The target is the HalOD1 output domain-containing protein from Halomicroarcula marina.

Target sequence: MSTTIAHELAAVMGIDPVEMTPLADSVDTDALDALFGTAATDAQFQFTHEGYRVLVTPTGIAIRPPNLD

Starting nanobody, numbered sequentially rather than by an antibody scheme: QVQLQESGGGLVQAGGSLRLSCAASGSGIGRASLGWYRQAPGKEREFVAGIPRSGSANYADSVKGRFTISRDNAKNTVYLQMNSLKPEDTAVYYCAVLFVYLYGGRRYFEPGSDYWGQGTQVTVSS

Folding the sequences together gives this model.
């Protein structure tokens, strides 16, 4: 889960994943992986990383850029 | 406020080519994904192509191999190169700001706001 978010967020940002600020600076990645590591949750979780808003759901991940609200 | 301006439409014979451009401006536009939709007479607007800042584009099946989307991040401009045009490509083409979502391990785009460009008409004669 968290690795997938990091890769896609880097693509959206147009940077190399190794140069992106670690997700762990914005969210507890171990807790995120534990919560969404199975298909059996109804939970939704939102956090912000580098100004991008990330919504994690059991079915998918939404990424919205900053300042377009 | 986001502003989108399409250009490059026109009348072309089947088998021909056109290149569309979209100049995008506004707060936050440089960090957004961009793309193209089209709407033919009597049909719903449909996704054509989208591109994040990395340049790794997605295409509708109906245009794969014929259309190429690209972007110039410094100019906040997105382009659509349309080759091997067919009469069924006739439509108004709209530039759009796109949000990204991942479903089933795949990237998808959706319109990010109510802001659409004015559209540019592409007409492909047989």
């Amino acid at each position: 889960m968290s690795t997938t978010i990091a890769h896609e967020l880097a693509a959206v940002m147009g940077i190399d994943p190794v140069e992106m600020t670690p997700l762990a600076d914005s969210v507890d990645t171990d807790a995120l992986d534990a919560l969404f590591g199975t298909a059996a949750t109804d939970a939704q979780f939102q956090f912000t990383h580098e100004g991008y808003r990330v919504l994690v759901t059991p079915t998918g991940i939404a990424i919205r850029p900053p300042n377009l609200d | 406020q986001v502003q989108l301006q399409e250009s490059g439409g026109g009348l072309v014979q089947a088998g021909g080519s056109l290149r569309l451009s979209c100049a995008a401006s506004g707060s936050g536009i440089g960090r957004a994904s961009l793309g193209w939709y089209r709407q033919a007479p009597g049909k719903e607007r449909e996704f054509v192509a989208g591109i994040p800042r990395s340049g790794s584009a997605n295409y509708a099946d109906s245009v794969k191999g014929r259309f190429t989307i690209s972007r110039d991040n410094a100019k906040n401009t997105v382009y659509l190169q349309m080759n091997s045009l067919k009469p069924e490509d006739t439509a108004v083409y709209y530039c759009a700001v796109l949000f990204v979502y991942l479903y089933g391990g795949r990237r998808y785009f959706e319109p990010g706001s109510d802001y659409w460009g004015q559209g540019t008409q592409v007409t492909v004669s047989s």

All structures and effects described here come from prediction, not measurement, and real binding may differ.

With Phe99→Glu in the binder's CDR3, predicted binding is weaker than for the starting design, which remains the running best. Phe99 rests against target Arg64 and Pro65, whereas Glu forms a salt bridge with Arg64 and leaves Pro65. Binder Val2 and Val97 pick up target Leu68, but the new contacts apparently do not repay the loss of the aromatic ring.

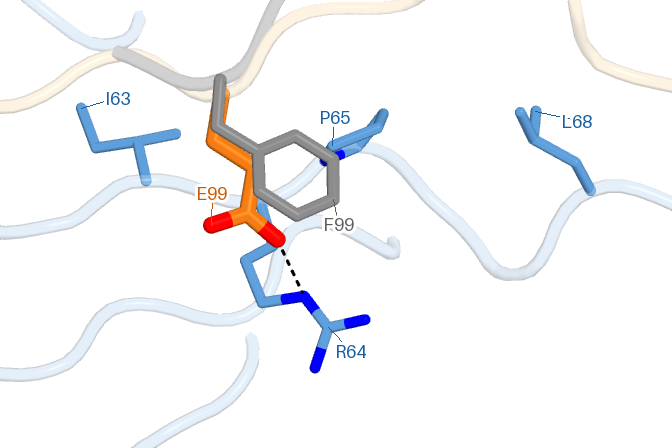
Phe99→Glu near target Arg64 and Pro65, with the old side chain gray, the new one orange and target residues blue. Dashes in these pictures mark polar contacts in a single prediction; the text goes by what most predictions agree on, which may be fewer bonds.

It would seem that Gly28→Leu + Arg31→Tyr + Leu102→Phe leaves predicted affinity far lower, with no reliable bound structure. In CDR1, Gly28 only grazes the target's C-terminal tail, but Arg31 hydrogen-bonds to target Glu50 and Tyr52. In CDR3, Leu102 lies against target Glu8 and Ile61. Two established contact points change together, so no single mutation can be blamed.

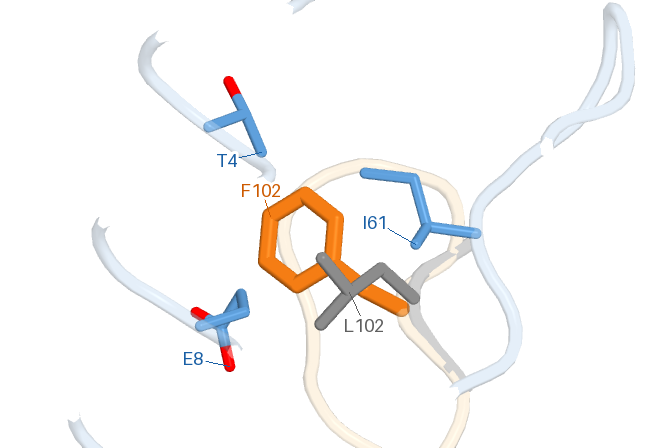
Leu102→Phe beside target Thr4, Glu8 and Ile61.

Gly28→His + Arg53→Tyr + Phe99→Gly greatly weakens modelled binding, and the nanobody has no dependable placement. Arg53 in CDR2 hydrogen-bonds to the backbone of target Met13, and Gly99 has no side chain to cover target Arg64 and Pro65. Either change could matter, as could the added bulk at position 28.

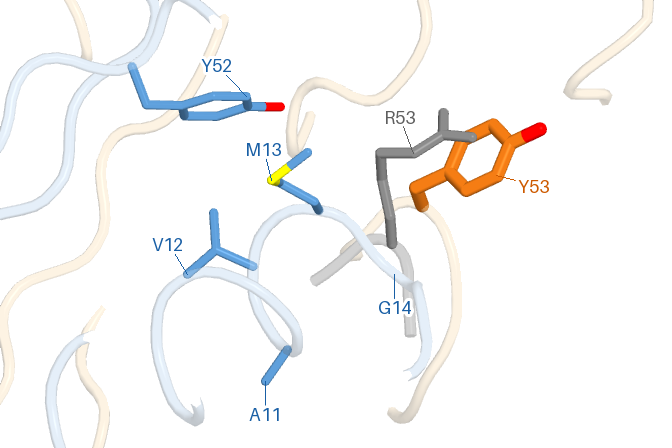
Arg53→Tyr near target Val12, Met13 and Gly14.

With Gly28→Asn + Pro52→Ile + Phe99→Glu in place, predicted binding is stronger, and this design becomes the running best. Asn28 meets target Pro66 and hydrogen-bonds to the backbone of Asn67. In CDR2, Ile52 settles against the hydrophobic Ala11 and Val12 of the target helix, which Pro only brushes. Glu99 again pairs with target Arg64, and binder Val2, Val97 and Tyr115 gather around target Leu68. Since Glu99 alone is unfavorable, the gain probably depends on Asn28, Ile52 or both.

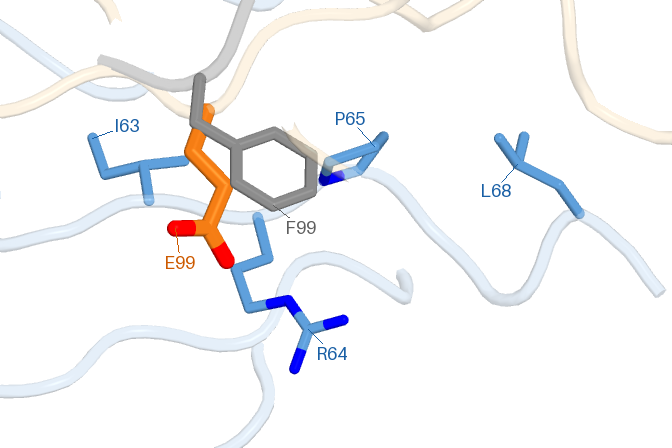
Phe99→Glu beside target Arg64, Pro65 and Leu68.

Arg53→Met appears to leave predicted affinity about where it was, so the running best stands. The hydrogen bond to the backbone of target Met13 goes, but the new residue still touches Met13 and adds packing and a backbone hydrogen bond with Val12. A positive charge seems dispensable here.

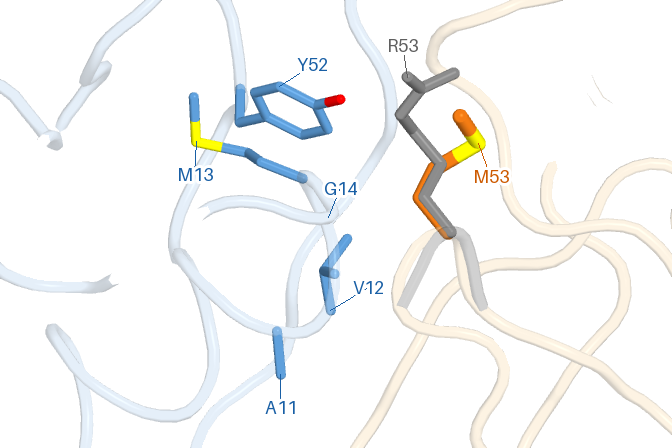
Arg53→Met next to target Val12 and Met13.

Arg53→Asn + Leu102→Glu leaves modelled binding essentially unchanged and is not kept. Asn53 hydrogen-bonds to target Val12 and stays against Met13, while binder Ser54 loses one hydrogen bond to target Ala11. Glu102 preserves Leu's contacts with target Glu8 and Ile61, including the backbone pairing with Ile61. That may explain why an acid is tolerated so near another acid.

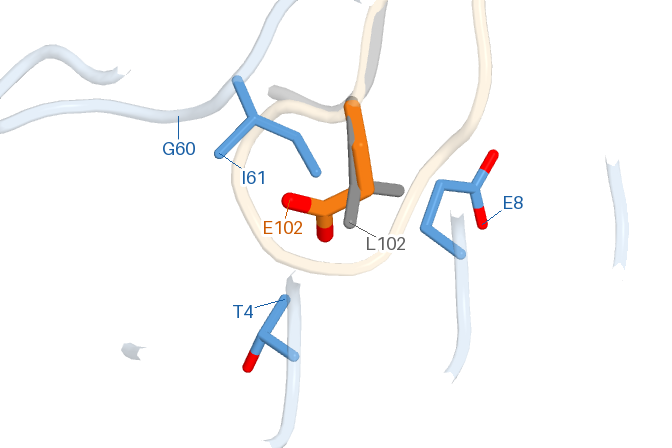
Leu102→Glu among target Thr4, Glu8, Gly60 and Ile61.

With Val97→Leu + Leu102→Ala, predicted binding is far weaker than for the running best, and no trustworthy complex emerges. Leu enlarges the CDR3 residue touching target Leu68, while Ala removes most of the side chain lying on target Glu8 and Ile61. This design alone cannot separate the two effects.

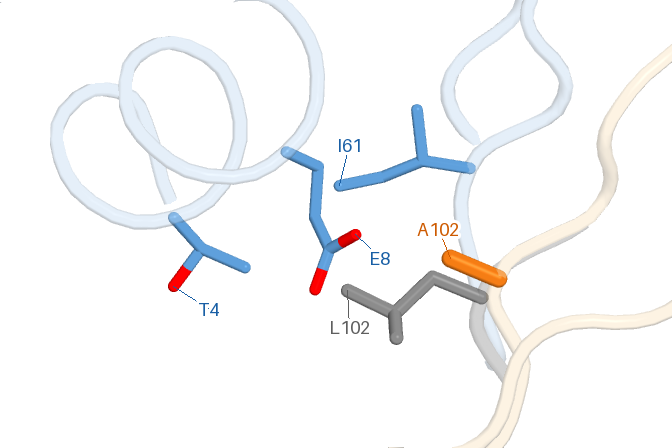
Leu102→Ala facing target Thr4, Glu8 and Ile61.

It would seem that Arg107→Lys lowers predicted affinity. Both CDR3 side chains form a salt bridge with target Glu8, so the contacts do not explain the drop. Arginine's broad guanidinium group may engage the carboxylate better than lysine's single amine.

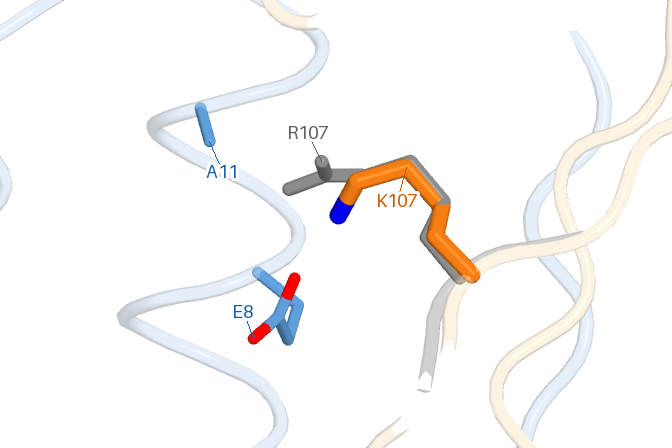
Arg107→Lys near target Glu8 and Ala11.

Val97→Leu on its own weakens modelled binding. Leu still touches target Leu68, but binder Tyr115 loses both its contact with Leu68 and a hydrogen bond to target Asp69, which suggests crowding. The drop is smaller than when Ala102 is also present, so trimming position 102 probably contributes to that larger loss.

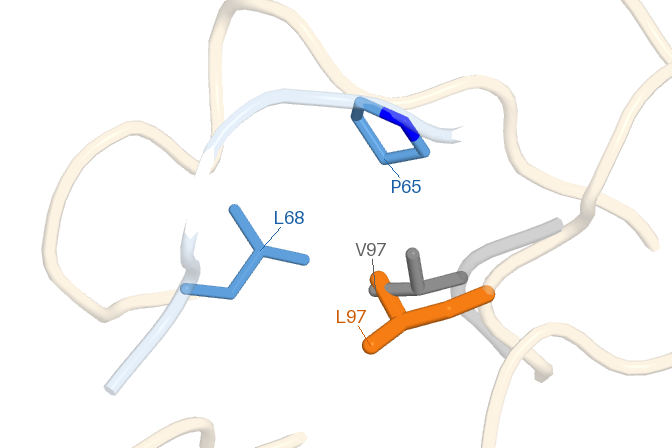
Val97→Leu beside target Pro65 and Leu68.

With Ser54→Thr in CDR2, predicted binding is weaker than for the running best. Ser54 sits against target Ala11 and hydrogen-bonds to it through both backbone and side chain. Thr gives all of this up and touches Gly14 instead, perhaps because its extra methyl group does not fit so close to the helix.

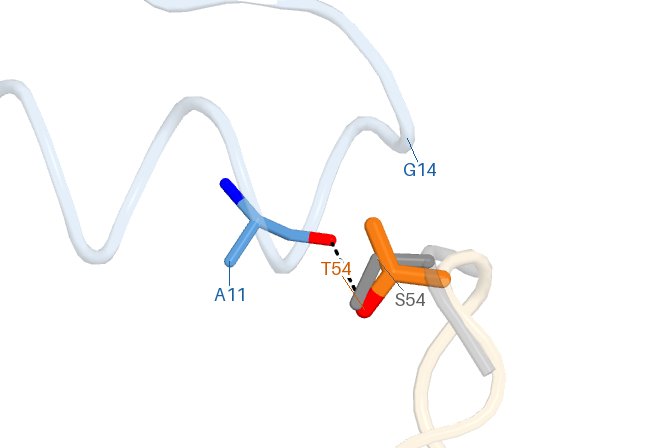
Ser54→Thr near target Ala11 and Gly14.

Gly112→Leu appears to raise predicted affinity and is carried forward in the new running best. Gly112 in CDR3 scarcely reaches target Arg64, whereas Leu lies against both Arg64 and Pro65. It plausibly restores the nonpolar cover that Phe99 once gave this patch, while Glu99 supplies the salt bridge.

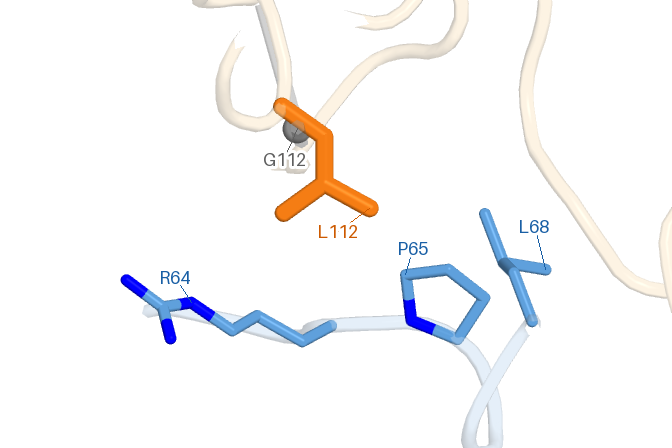
Gly112→Leu beside target Arg64, Pro65 and Leu68.

Ser27→His + Tyr101→Asn strengthens modelled binding, and both mutations join the running best. Ser27 in CDR1 only skims the target's tail, but the His ring rests on Leu68 and Asp69. In CDR3, Asn101 keeps Tyr's contact with target Ala62, which binder Glu99 now also touches. The added tail contact is a plausible cause, though neither mutation is tested alone.

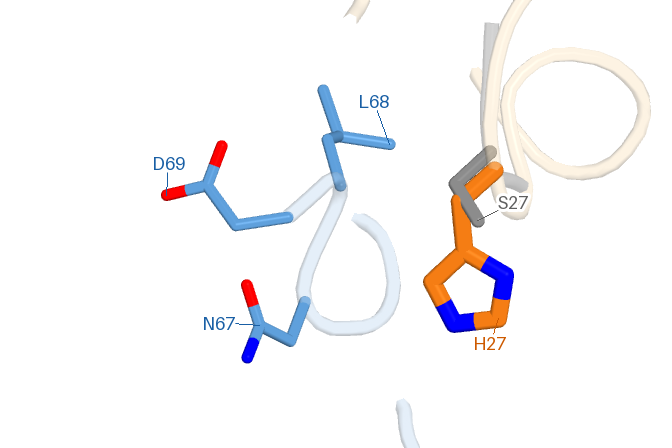
Ser27→His along target Asn67, Leu68 and Asp69.

With Ser33→Gln + Arg53→Trp in place, predicted binding is weaker than for the running best. Gln33 in CDR1 reaches target Val12, which Ser hardly meets, and hydrogen-bonds to its backbone. Trp53 stays on target Met13 but loses the hydrogen bond there. Unlike Met or Asn at this position, Trp gains no bond to Val12 in exchange, although Gln33 could equally be responsible.

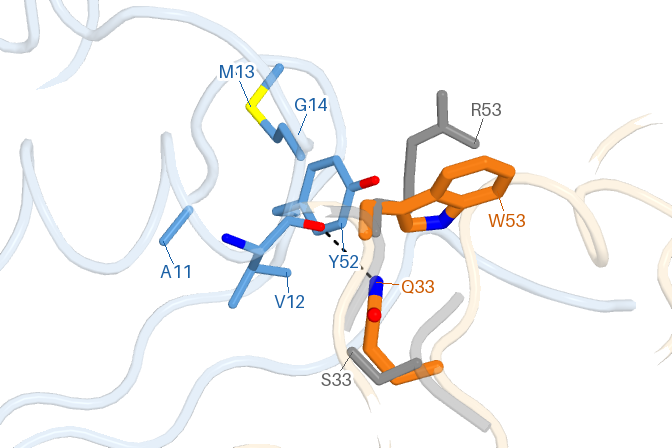
Ser33→Gln + Arg53→Trp around target Ala11, Val12 and Met13.

It would seem that Ile52→Lys leaves predicted affinity much lower. Ile covers target Ala11 and Val12, while Lys finds no stable contact, as might be expected of a charge facing a nonpolar patch. Binder Ser54 also loses its backbone bond to Ala11, and Asn28 releases target Pro66 and Asn67. New tail contacts from binder Val2 and His27 do not compensate.

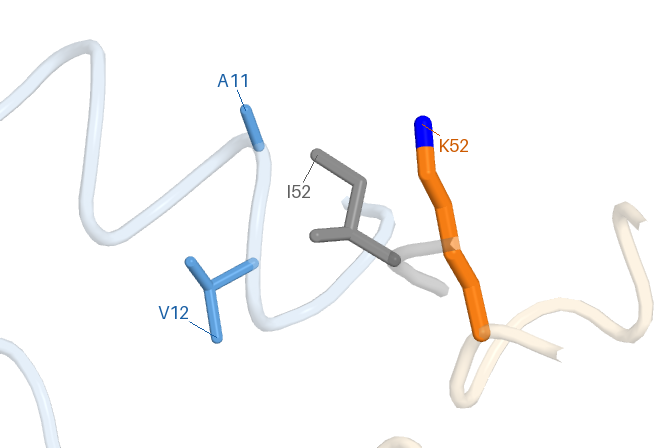
Ile52→Lys opposite target Ala11 and Val12.

Val97→Phe + Tyr115→Asn sharply weakens modelled binding. Phe97 still touches target Leu68, but Asn115 makes no lasting contact where the Tyr ring lay on Leu68. Binder Asn28 again lets go of target Pro66 and Asn67. Together with the Leu97 result, this suggests that the tail prefers a compact Val flanked by Tyr, though the two mutations cannot be weighed separately.

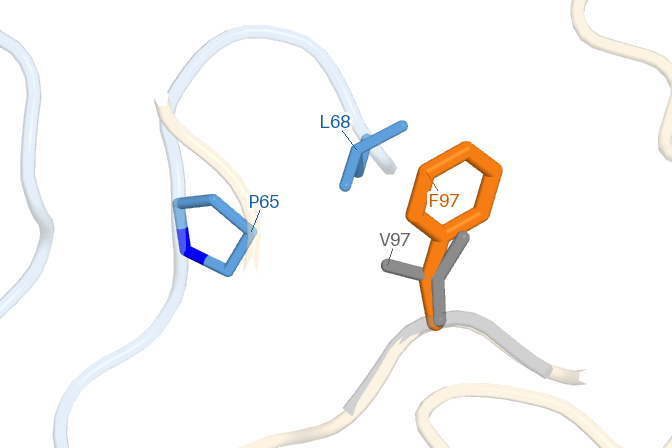
Val97→Phe near target Pro65 and Leu68.

With Val100→Ser + Arg107→His in CDR3, predicted binding is far weaker than for the running best. Ser100 keeps the backbone pairing with target Ile63 but loses Val's hydrophobic contact with Val12. His107 touches target Glu8 and hydrogen-bonds to it, but the salt bridge is gone, as fits a mostly neutral side chain. Either loss or both may account for the fall.

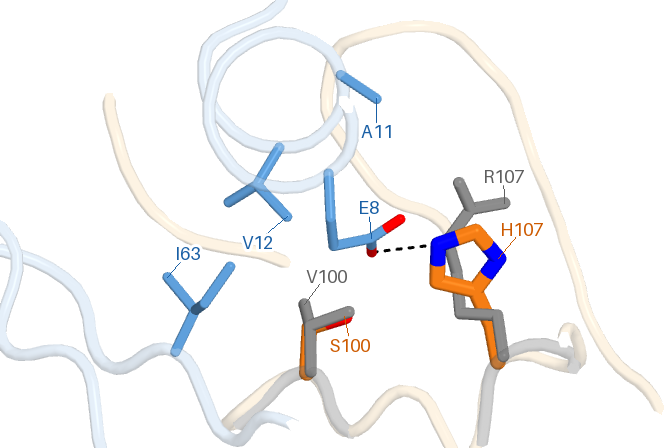
Val100→Ser + Arg107→His among target Glu8, Val12 and Ile63.

His27→Trp + Leu102→Tyr appears to leave predicted affinity far lower. Trp27 stays on target Leu68 but trades Asp69 for Pro65 and Asn67. Tyr102 retains Leu's contacts and adds target Thr4. Meanwhile binder Asn28 loses target Pro66 and Asn67, and binder Ile52 loses target Val12. One or both large rings may be displacing neighbors that previously fitted well.

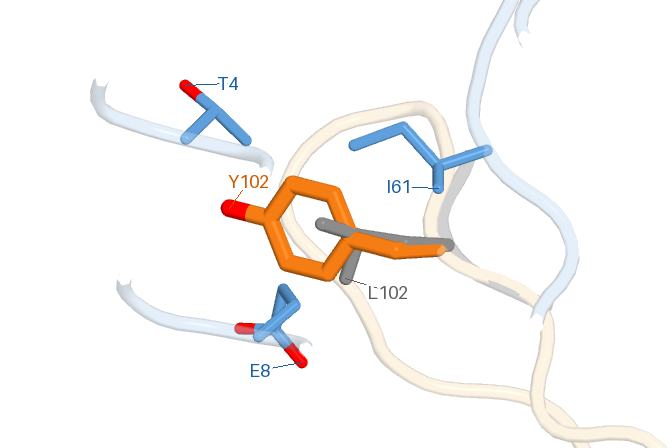
Leu102→Tyr beside target Thr4, Glu8 and Ile61.

The best design overall carries Ser27→His + Gly28→Asn + Pro52→Ile + Phe99→Glu + Tyr101→Asn + Gly112→Leu. It is predicted to bind far better than the starting nanobody, with a confidently modelled interface.

Final sequence: QVQLQESGGGLVQAGGSLRLSCAASGHNIGRASLGWYRQAPGKEREFVAGIIRSGSANYADSVKGRFTISRDNAKNTVYLQMNSLKPEDTAVYYCAVLEVNLYGGRRYFEPLSDYWGQGTQVTVSS

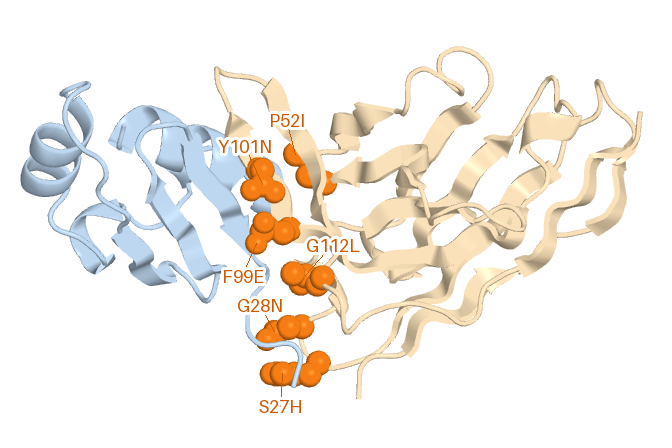
The final complex, with the target pale blue, the binder pale orange and side chains that differ from the start shown as orange spheres.

The predictions favor a binder that holds the target's strand, helix and tail together. Along the strand, binder Val100 and Leu102 pair their backbones with target Ile63 and Ile61, while their side chains reach Val12 and Glu8 on the helix. Target Arg64 and Pro65 suit an acid at binder position 99 accompanied by a hydrophobic Leu112. On the helix, target Ala11 and Val12 favor a nonpolar Ile52 and a small, hydrogen-bonding Ser54, and target Glu8 favors Arg107. The tail is best served by Val97, Tyr115 and His27 around target Leu68, with Asn28 bonding to the Asn67 backbone. Binder Arg31 keeps its bonds to target Glu50 and Tyr52 in the best design.

Binder position 53 tolerates Met, and Asn53 with Glu102 is also accepted. The predictions argue against Lys at 52, Thr at 54, enlarging Val97 and replacing Arg107. Large aromatics at 27, 53 or 102, and small residues at 100, 102 or 115, also warrant caution, although each is seen only alongside other mutations.